# Side-chain replacements in a minibinder against an EthD domain-containing protein

The target was an EthD domain-containing protein from Rhodobacterales. Its binding site combined a glutamate-rich helical surface with a hydrophobic patch formed by helix, strand and loop residues.

Target sequence: MYTVAFIMKRKPGMSLEDFLAYYRDRHGPRMVELIKDKGLLAYEHFPVAAQKEGRYLAEDGPAYDAVSVYSFETEAQAEECWEMPEVIEDSAAFIDFDTMVALPTNRRTVFMFG

Starting binder, 72 residues: SIKEQLERLASMSPEELKKFLEDAIKAGAPEKYIELIEFFVALANSAEARGRYRDPEERRKTFLEIGIKYLQ

The two are predicted to dock like this:
Amino acid sequence: MYTVAFIMKRKPGMSLEDFLAYYRDRHGPRMVELIKDKGLLAYEHFPVAAQKEGRYLAEDGPAYDAVSVYSFETEAQAEECWEMPEVIEDSAAFIDFDTMVALPTNRRTVFMFG
Amino acid sequence: SIKEQLERLASMSPEELKKFLEDAIKAGAPEKYIELIEFFVALANSAEARGRYRDPEERRKTFLEIGIKYLQ
Repeated sequence: MYTVAFIMKRKPGMSLEDFLAYYRDRHGPRMVELIKDKGLLAYEHFPVAAQKEGRYLAEDGPAYDAVSVYSFETEAQAEECWEMPEVIEDSAAFIDFDTMVALPTNRRTVFMFG
Repeated sequence: SIKEQLERLASMSPEELKKFLEDAIKAGAPEKYIELIEFFVALANSAEARGRYRDPEERRKTFLEIGIKYLQ
């Protein structure tokens, strides 16, 4: 199993509201359509949460706007997905690739409900 | 000529691609050509973020293949 986290900022000039809407309504469903049959095991979104008085921390500084976590059967399958033009195009529509962090990681479940 | 442009773009570093994009915009290049350059900027930045294709020849070959798929 290969797990990777992408830590993302919105594109310059894009509002946080528009970024969060694109992420939820367009990017997530589009990525499932494109890659669910290419070894994808899990795909999770972690959009920035509202803070006090409805403000997001990302609006006040160099904070990041979201984390996407993917798990694939193999690293090779994941890397092939990142090279798909359709994946690159849809991601580039709302993500600032200049500041995006890709963090390969080992998934470990320490506690789940129960 | 499109083949020549793909080969040129596939050979550029991320910094060269950004500069080339800026220059093409200033020169008023056709919208479709700007889109092609923007695609290669995105591809190069994605590869860099993932630590991929540090060998220039491997990078060039891979980016050329992806660029061809993009235009299909």

All structures and outcomes here were computed, and none was tested at the bench.

## R52K

This design ranked about the same as the start, which remained the running best. In a binder loop, R52 had formed salt bridges with target E75 and E79 and packed against E79. Lysine kept the E75 bridge and the packing, suggesting that the bridge to E79 was dispensable.

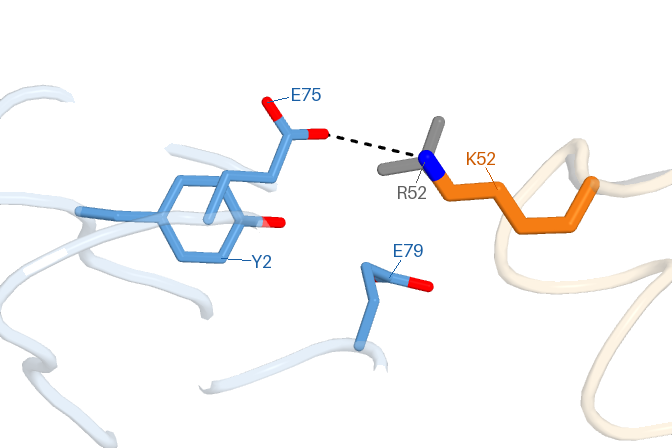
R52K near target Y2, E75 and E79, with the old side chain in gray, the new one in orange and target residues in blue. Here and below, any dashes link polar atoms that lie close in one sampled model; the text follows the consensus of the predictions, so the two can differ.

## N45A

N45A scored above the start and became the running best. Both asparagine and alanine, in binder helix 3, rested against target F97, so the contacts did not explain the gain. Alanine favors helices and has no amide to desolvate beside an aromatic ring, either of which may have helped.

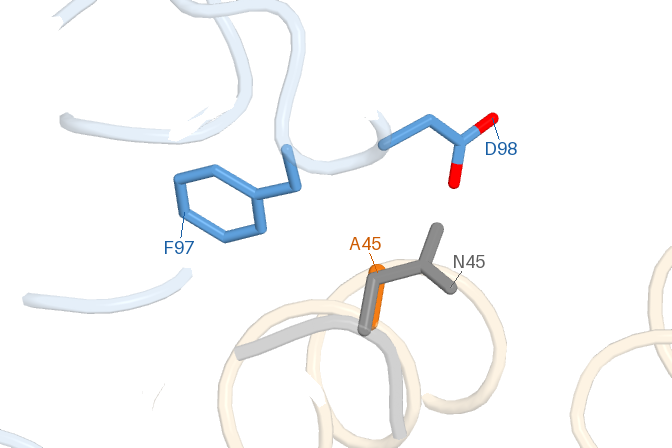
N45A beside target F97 and D98.

## R50Y

With R50Y, the modelled interface deteriorated sharply. From helix 3, arginine had lain against target F6 and W82 and paired with E79. Tyrosine kept both aromatic contacts and reached target A102, but the salt bridge disappeared and binder A42 lost contact with target F97. The rigid ring may have fitted poorly where a flexible, charged chain had sat.

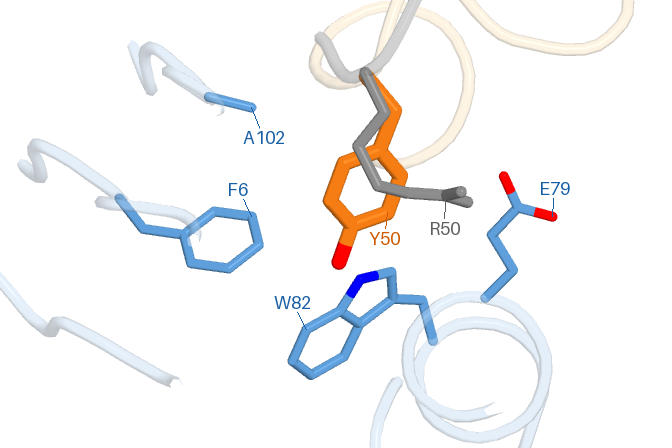
R50Y among target F6, E79, W82 and A102.

## R52Y

R52Y scored level with the running best and was not kept. Tyrosine gave up the bridges to target E75 and E79, stayed against E79 and added contact with W82. Binder R50 also lost its bridge to target E79. Either the new packing compensated, or these charge pairs mattered little.

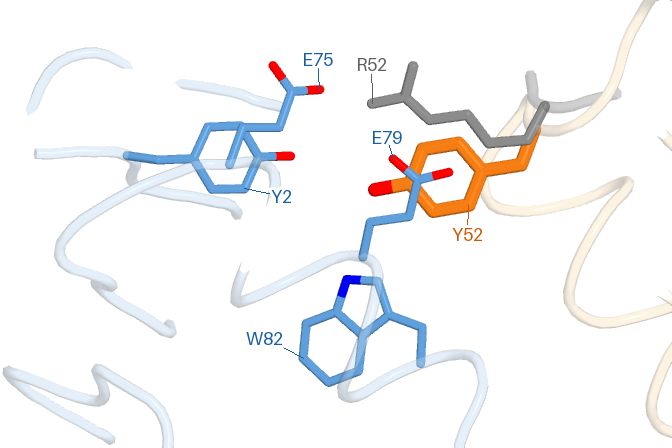
R52Y with target Y2, E75, E79 and W82.

## S46F/Y53F/Y70L

This design ranked better and became the running best, adding all three replacements to N45A. In helix 3, S46 had touched only target F97, whereas phenylalanine reached across F6, W82, I88, F97 and M100. In the binder loop, Y53F removed a hydrogen bond to target E83. In helix 4, Y70L kept contact with target P85 but gave up E89.

Covering the hydrophobic patch with a large nonpolar ring was a plausible source of the gain, although the replacements came together and none could take sole credit.

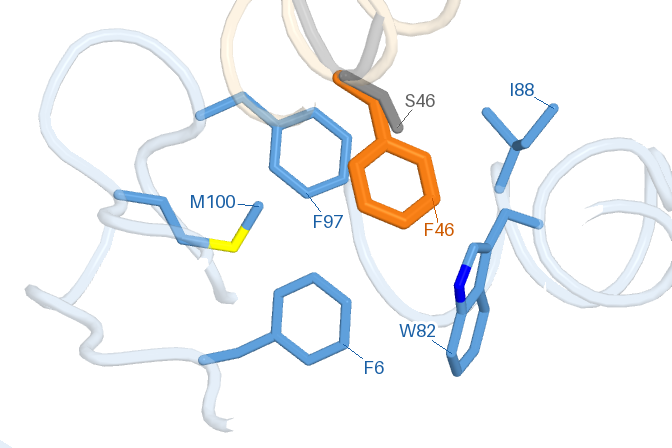
S46F among target F6, W82, I88, F97 and M100.

## F39I

F39I scored far below the running best. The phenylalanine in helix 3 had spanned target P85, I88 and E89, while isoleucine held only E89. Binder K69 also came away from target P85. New contacts from binder L43 to target I88 and binder R50 to target A102 apparently could not make up for the ring's broad face.

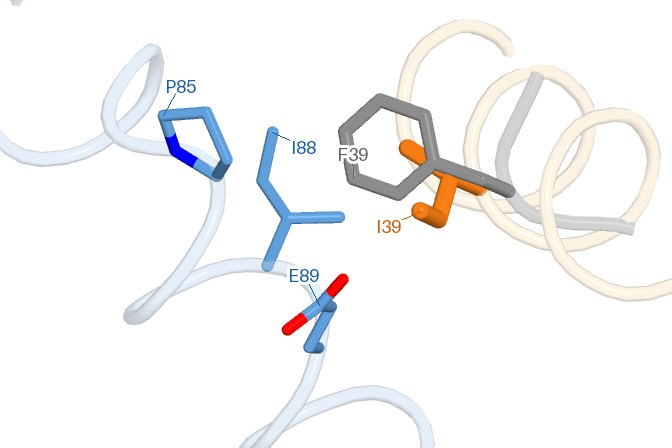
F39I against target P85, I88 and E89.

## F53Y

Restoring tyrosine left the ranking essentially unchanged, so F53 stayed. Phenylalanine had only grazed target E83, and the added hydroxyl recovered the hydrogen bond to it. That bond seemed to be worth little, perhaps because water could satisfy both partners equally well.

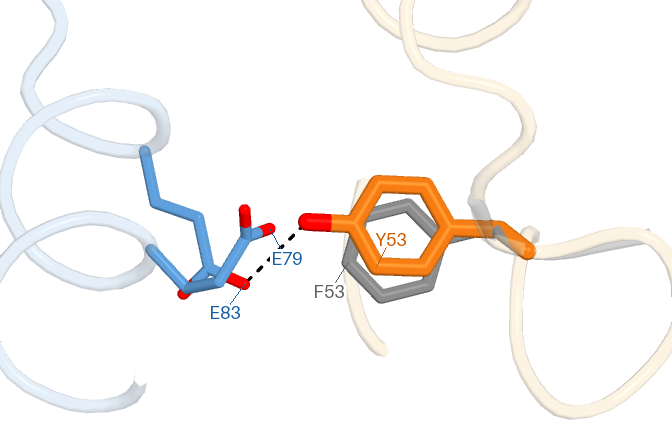
F53Y near target E79 and E83.

## R52M

This design ranked worse than the running best. Methionine lost the bridges to target E75 and E79 along with the E79 packing, and merely brushed E83. Lysine and tyrosine, both tolerated in earlier backgrounds, had stayed against target E79, so that contact may have mattered more than positive charge.

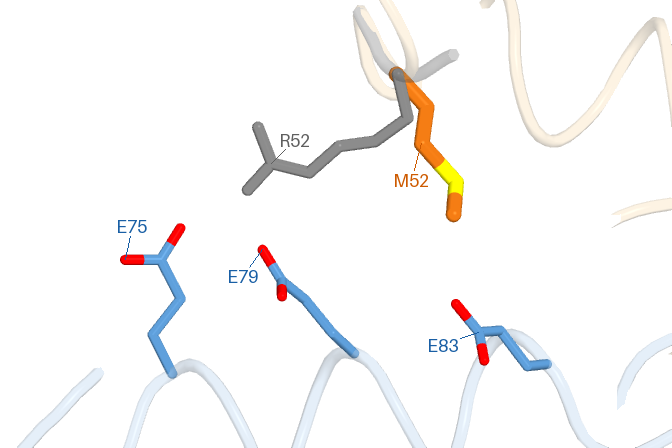
R52M with target E75, E79 and E83.

## F46L/A49R/I66A

The modelled interface deteriorated greatly with these replacements. Leucine at binder position 46 retained target W82 and F97 but lost F6, I88 and M100. Binder A49 had hardly reached the target, while arginine there met F97, D98 and M100 and hydrogen-bonded to the M100 backbone. In helix 4, I66A left only glancing contact with target E83 and P85.

Elsewhere, binder L43 and T62 gained target I88 and E83 respectively, and binder F39 lost target E89. Thinner coverage of the hydrophobic patch was a likely cost, though it was not isolated.

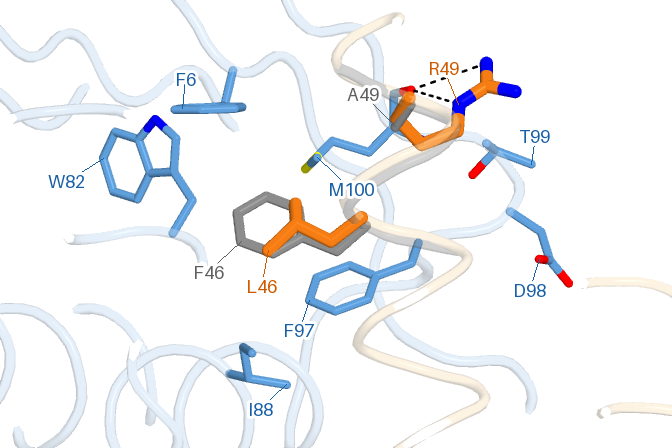
F46L and A49R with target F6, W82, I88, F97, D98 and M100.

## R52H/K69L/L70K

This combination ranked far worse, and the binder could not be placed reliably on the target. Previously, binder R52 had paired with target E75 and E79, while binder K69 and L70 had leaned on target P85. Histidine is shorter than arginine and mostly neutral, and the other replacements moved a charge along helix 4. Any of them could have contributed.

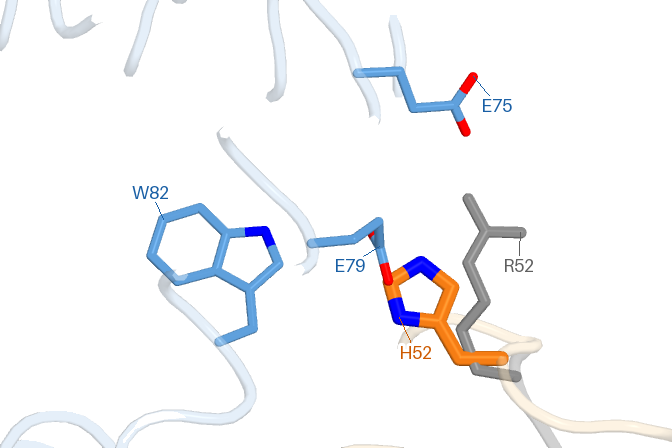
R52H laid onto the earlier design's pose, near target E75, E79 and W82.

## F39Y

F39Y scored far below the running best. Tyrosine kept the packing against target P85 and I88 and made a hydrogen bond to the E83 backbone, but lost E89. Binder K69 lost target P85 as well. Accommodating the hydroxyl may have disturbed a close fit that suited the plain ring.

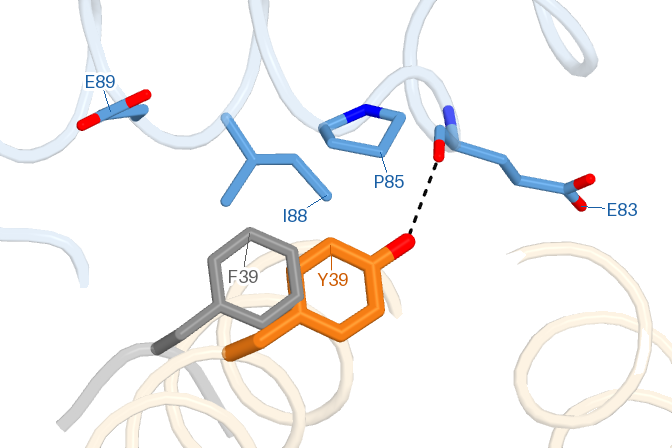
F39Y beside target E83, P85, I88 and E89.

## A49F/I66Y/K69R

This design ranked much worse and gave no dependable binding geometry. Binder A49 had sat at the edge of target F97, M100 and A102, with binder I66 against target E83 and binder K69 against target P85. All three side chains grew, so crowding was a possible cause, but there were no reliable new contacts to confirm it.

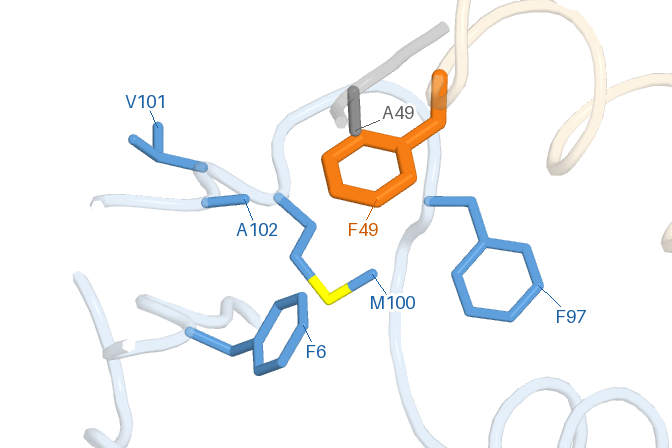
A49F near target F6, F97, M100, V101 and A102.

## F39L

With leucine at position 39, the modelled interface deteriorated steeply. It kept target I88 but lost P85 and E89, although binder I66 picked up target P85. Together with the isoleucine and tyrosine designs, this suggested that the position needed a flat ring without a polar tip, and that hydrophobicity alone was not enough.

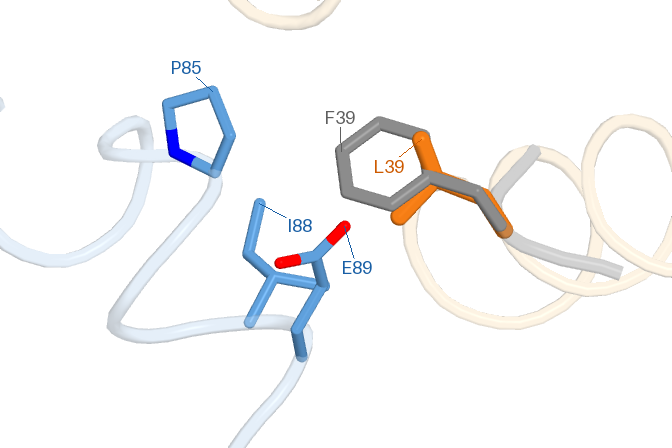
F39L against target P85, I88 and E89.

## F39L/A44F/I66F

These replacements scored far below the running best. This time binder L39 touched only target E89, and position 44 in helix 3 made no consistent target contact before or after. I66F shifted from target E83 to P85 and I88, while binder L43 gained target I88 and binder T62 gained target E83. A ring supplied from helix 4 thus reached the residues that binder F39 had covered, without rescuing this design.

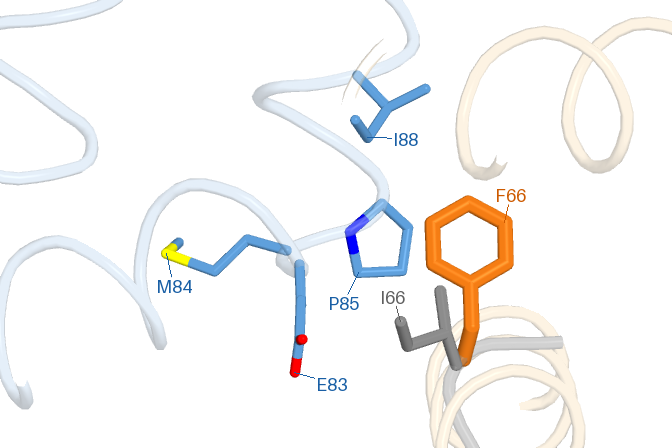
I66F with target E83, M84, P85 and I88.

## K18N/R52Y/F53K

The design ranked far worse, with no trustworthy placement of the binder. K18N, in helix 2, removed the charge that had paired with target D98. R52Y removed the partner of target E75 and E79, and F53K put a charge where a ring had skimmed target E83. R52Y alone had been tolerated in an earlier background, which pointed tentatively to the other replacements or to the combination.

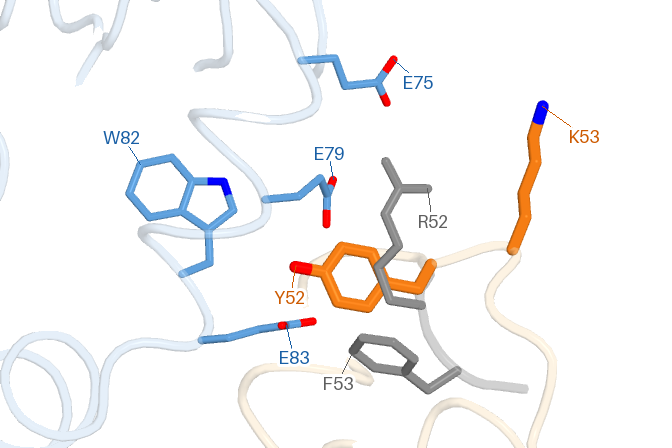
R52Y and F53K near target E75, E79, W82 and E83.

## R50P

R50P scored far below the running best and left the bound arrangement uncertain. It removed the side chain that had contacted target F6, W82 and E79. Proline also lacks the backbone NH needed for helical hydrogen bonding, so it may have distorted binder helix 3.

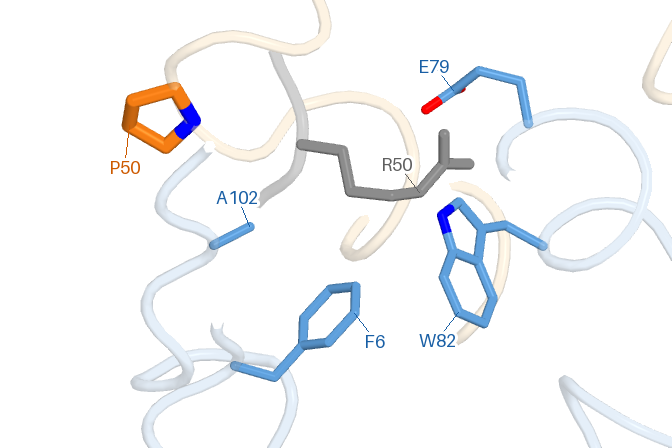
R50P laid onto the earlier design's pose, with target F6, E79, W82 and A102.

## F46T/A49Y/L70W

This design ranked much worse, and no reliable complex emerged. Threonine replaced the ring that had covered target F6, W82, I88, F97 and M100. Bulky aromatics replaced binder A49 at the edge of that patch and binder L70 beside target P85. Lost packing and added crowding were both plausible, but could not be separated.

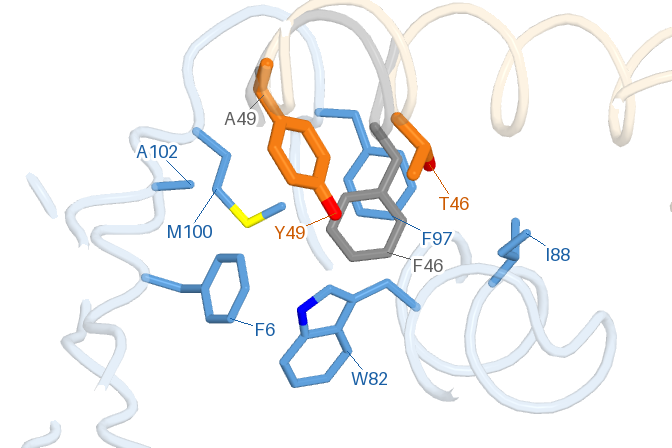
F46T and A49Y among target F6, W82, I88, F97, M100 and A102.

## N45A/S46F/Y53F/Y70L and what the target wants

The best design overall carried N45A/S46F/Y53F/Y70L. It ranked far better than the start, and its interface was predicted with confidence.

Final sequence: SIKEQLERLASMSPEELKKFLEDAIKAGAPEKYIELIEFFVALAAFAEARGRFRDPEERRKTFLEIGIKLLQ

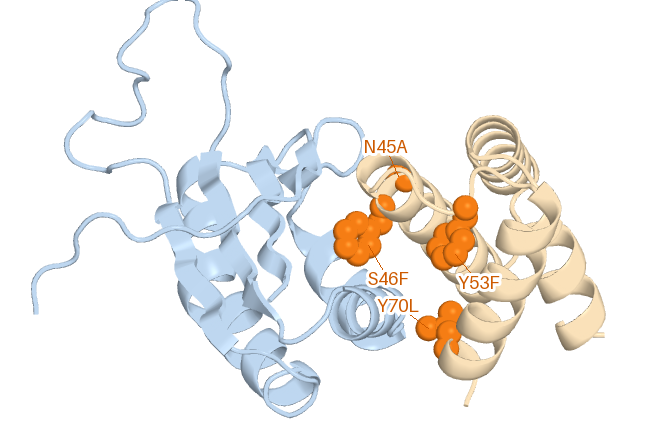
The final complex, with the target in pale blue, the binder in pale orange and the side chains that differ from the start as orange spheres.

The predictions favored an interface built around binder helix 3. The clearest preference was for phenylalanine at position 39, lying across target P85, I88 and E89. Arginine at binder position 50 suited target F6, W82 and E79. Phenylalanine at binder position 46 covered the hydrophobic patch, though its support came only from combined replacements, and small alanines at 42 and 45 sat against target F97.

Around that core, the predictions favored a side chain at binder position 52 that could lie against target E79, whether arginine, lysine or tyrosine. Position 53 accepted phenylalanine or tyrosine. The best design also had binder K18 paired with target D98, binder I66 on target E83, and binder K69 and L70 on target P85, although none of these was varied alone.

The replacements to avoid, by these predictions, were isoleucine, leucine or tyrosine at binder position 39, tyrosine or proline at 50, and methionine at 52. Every combination that shrank binder F46 or enlarged binder A49 also ranked far worse.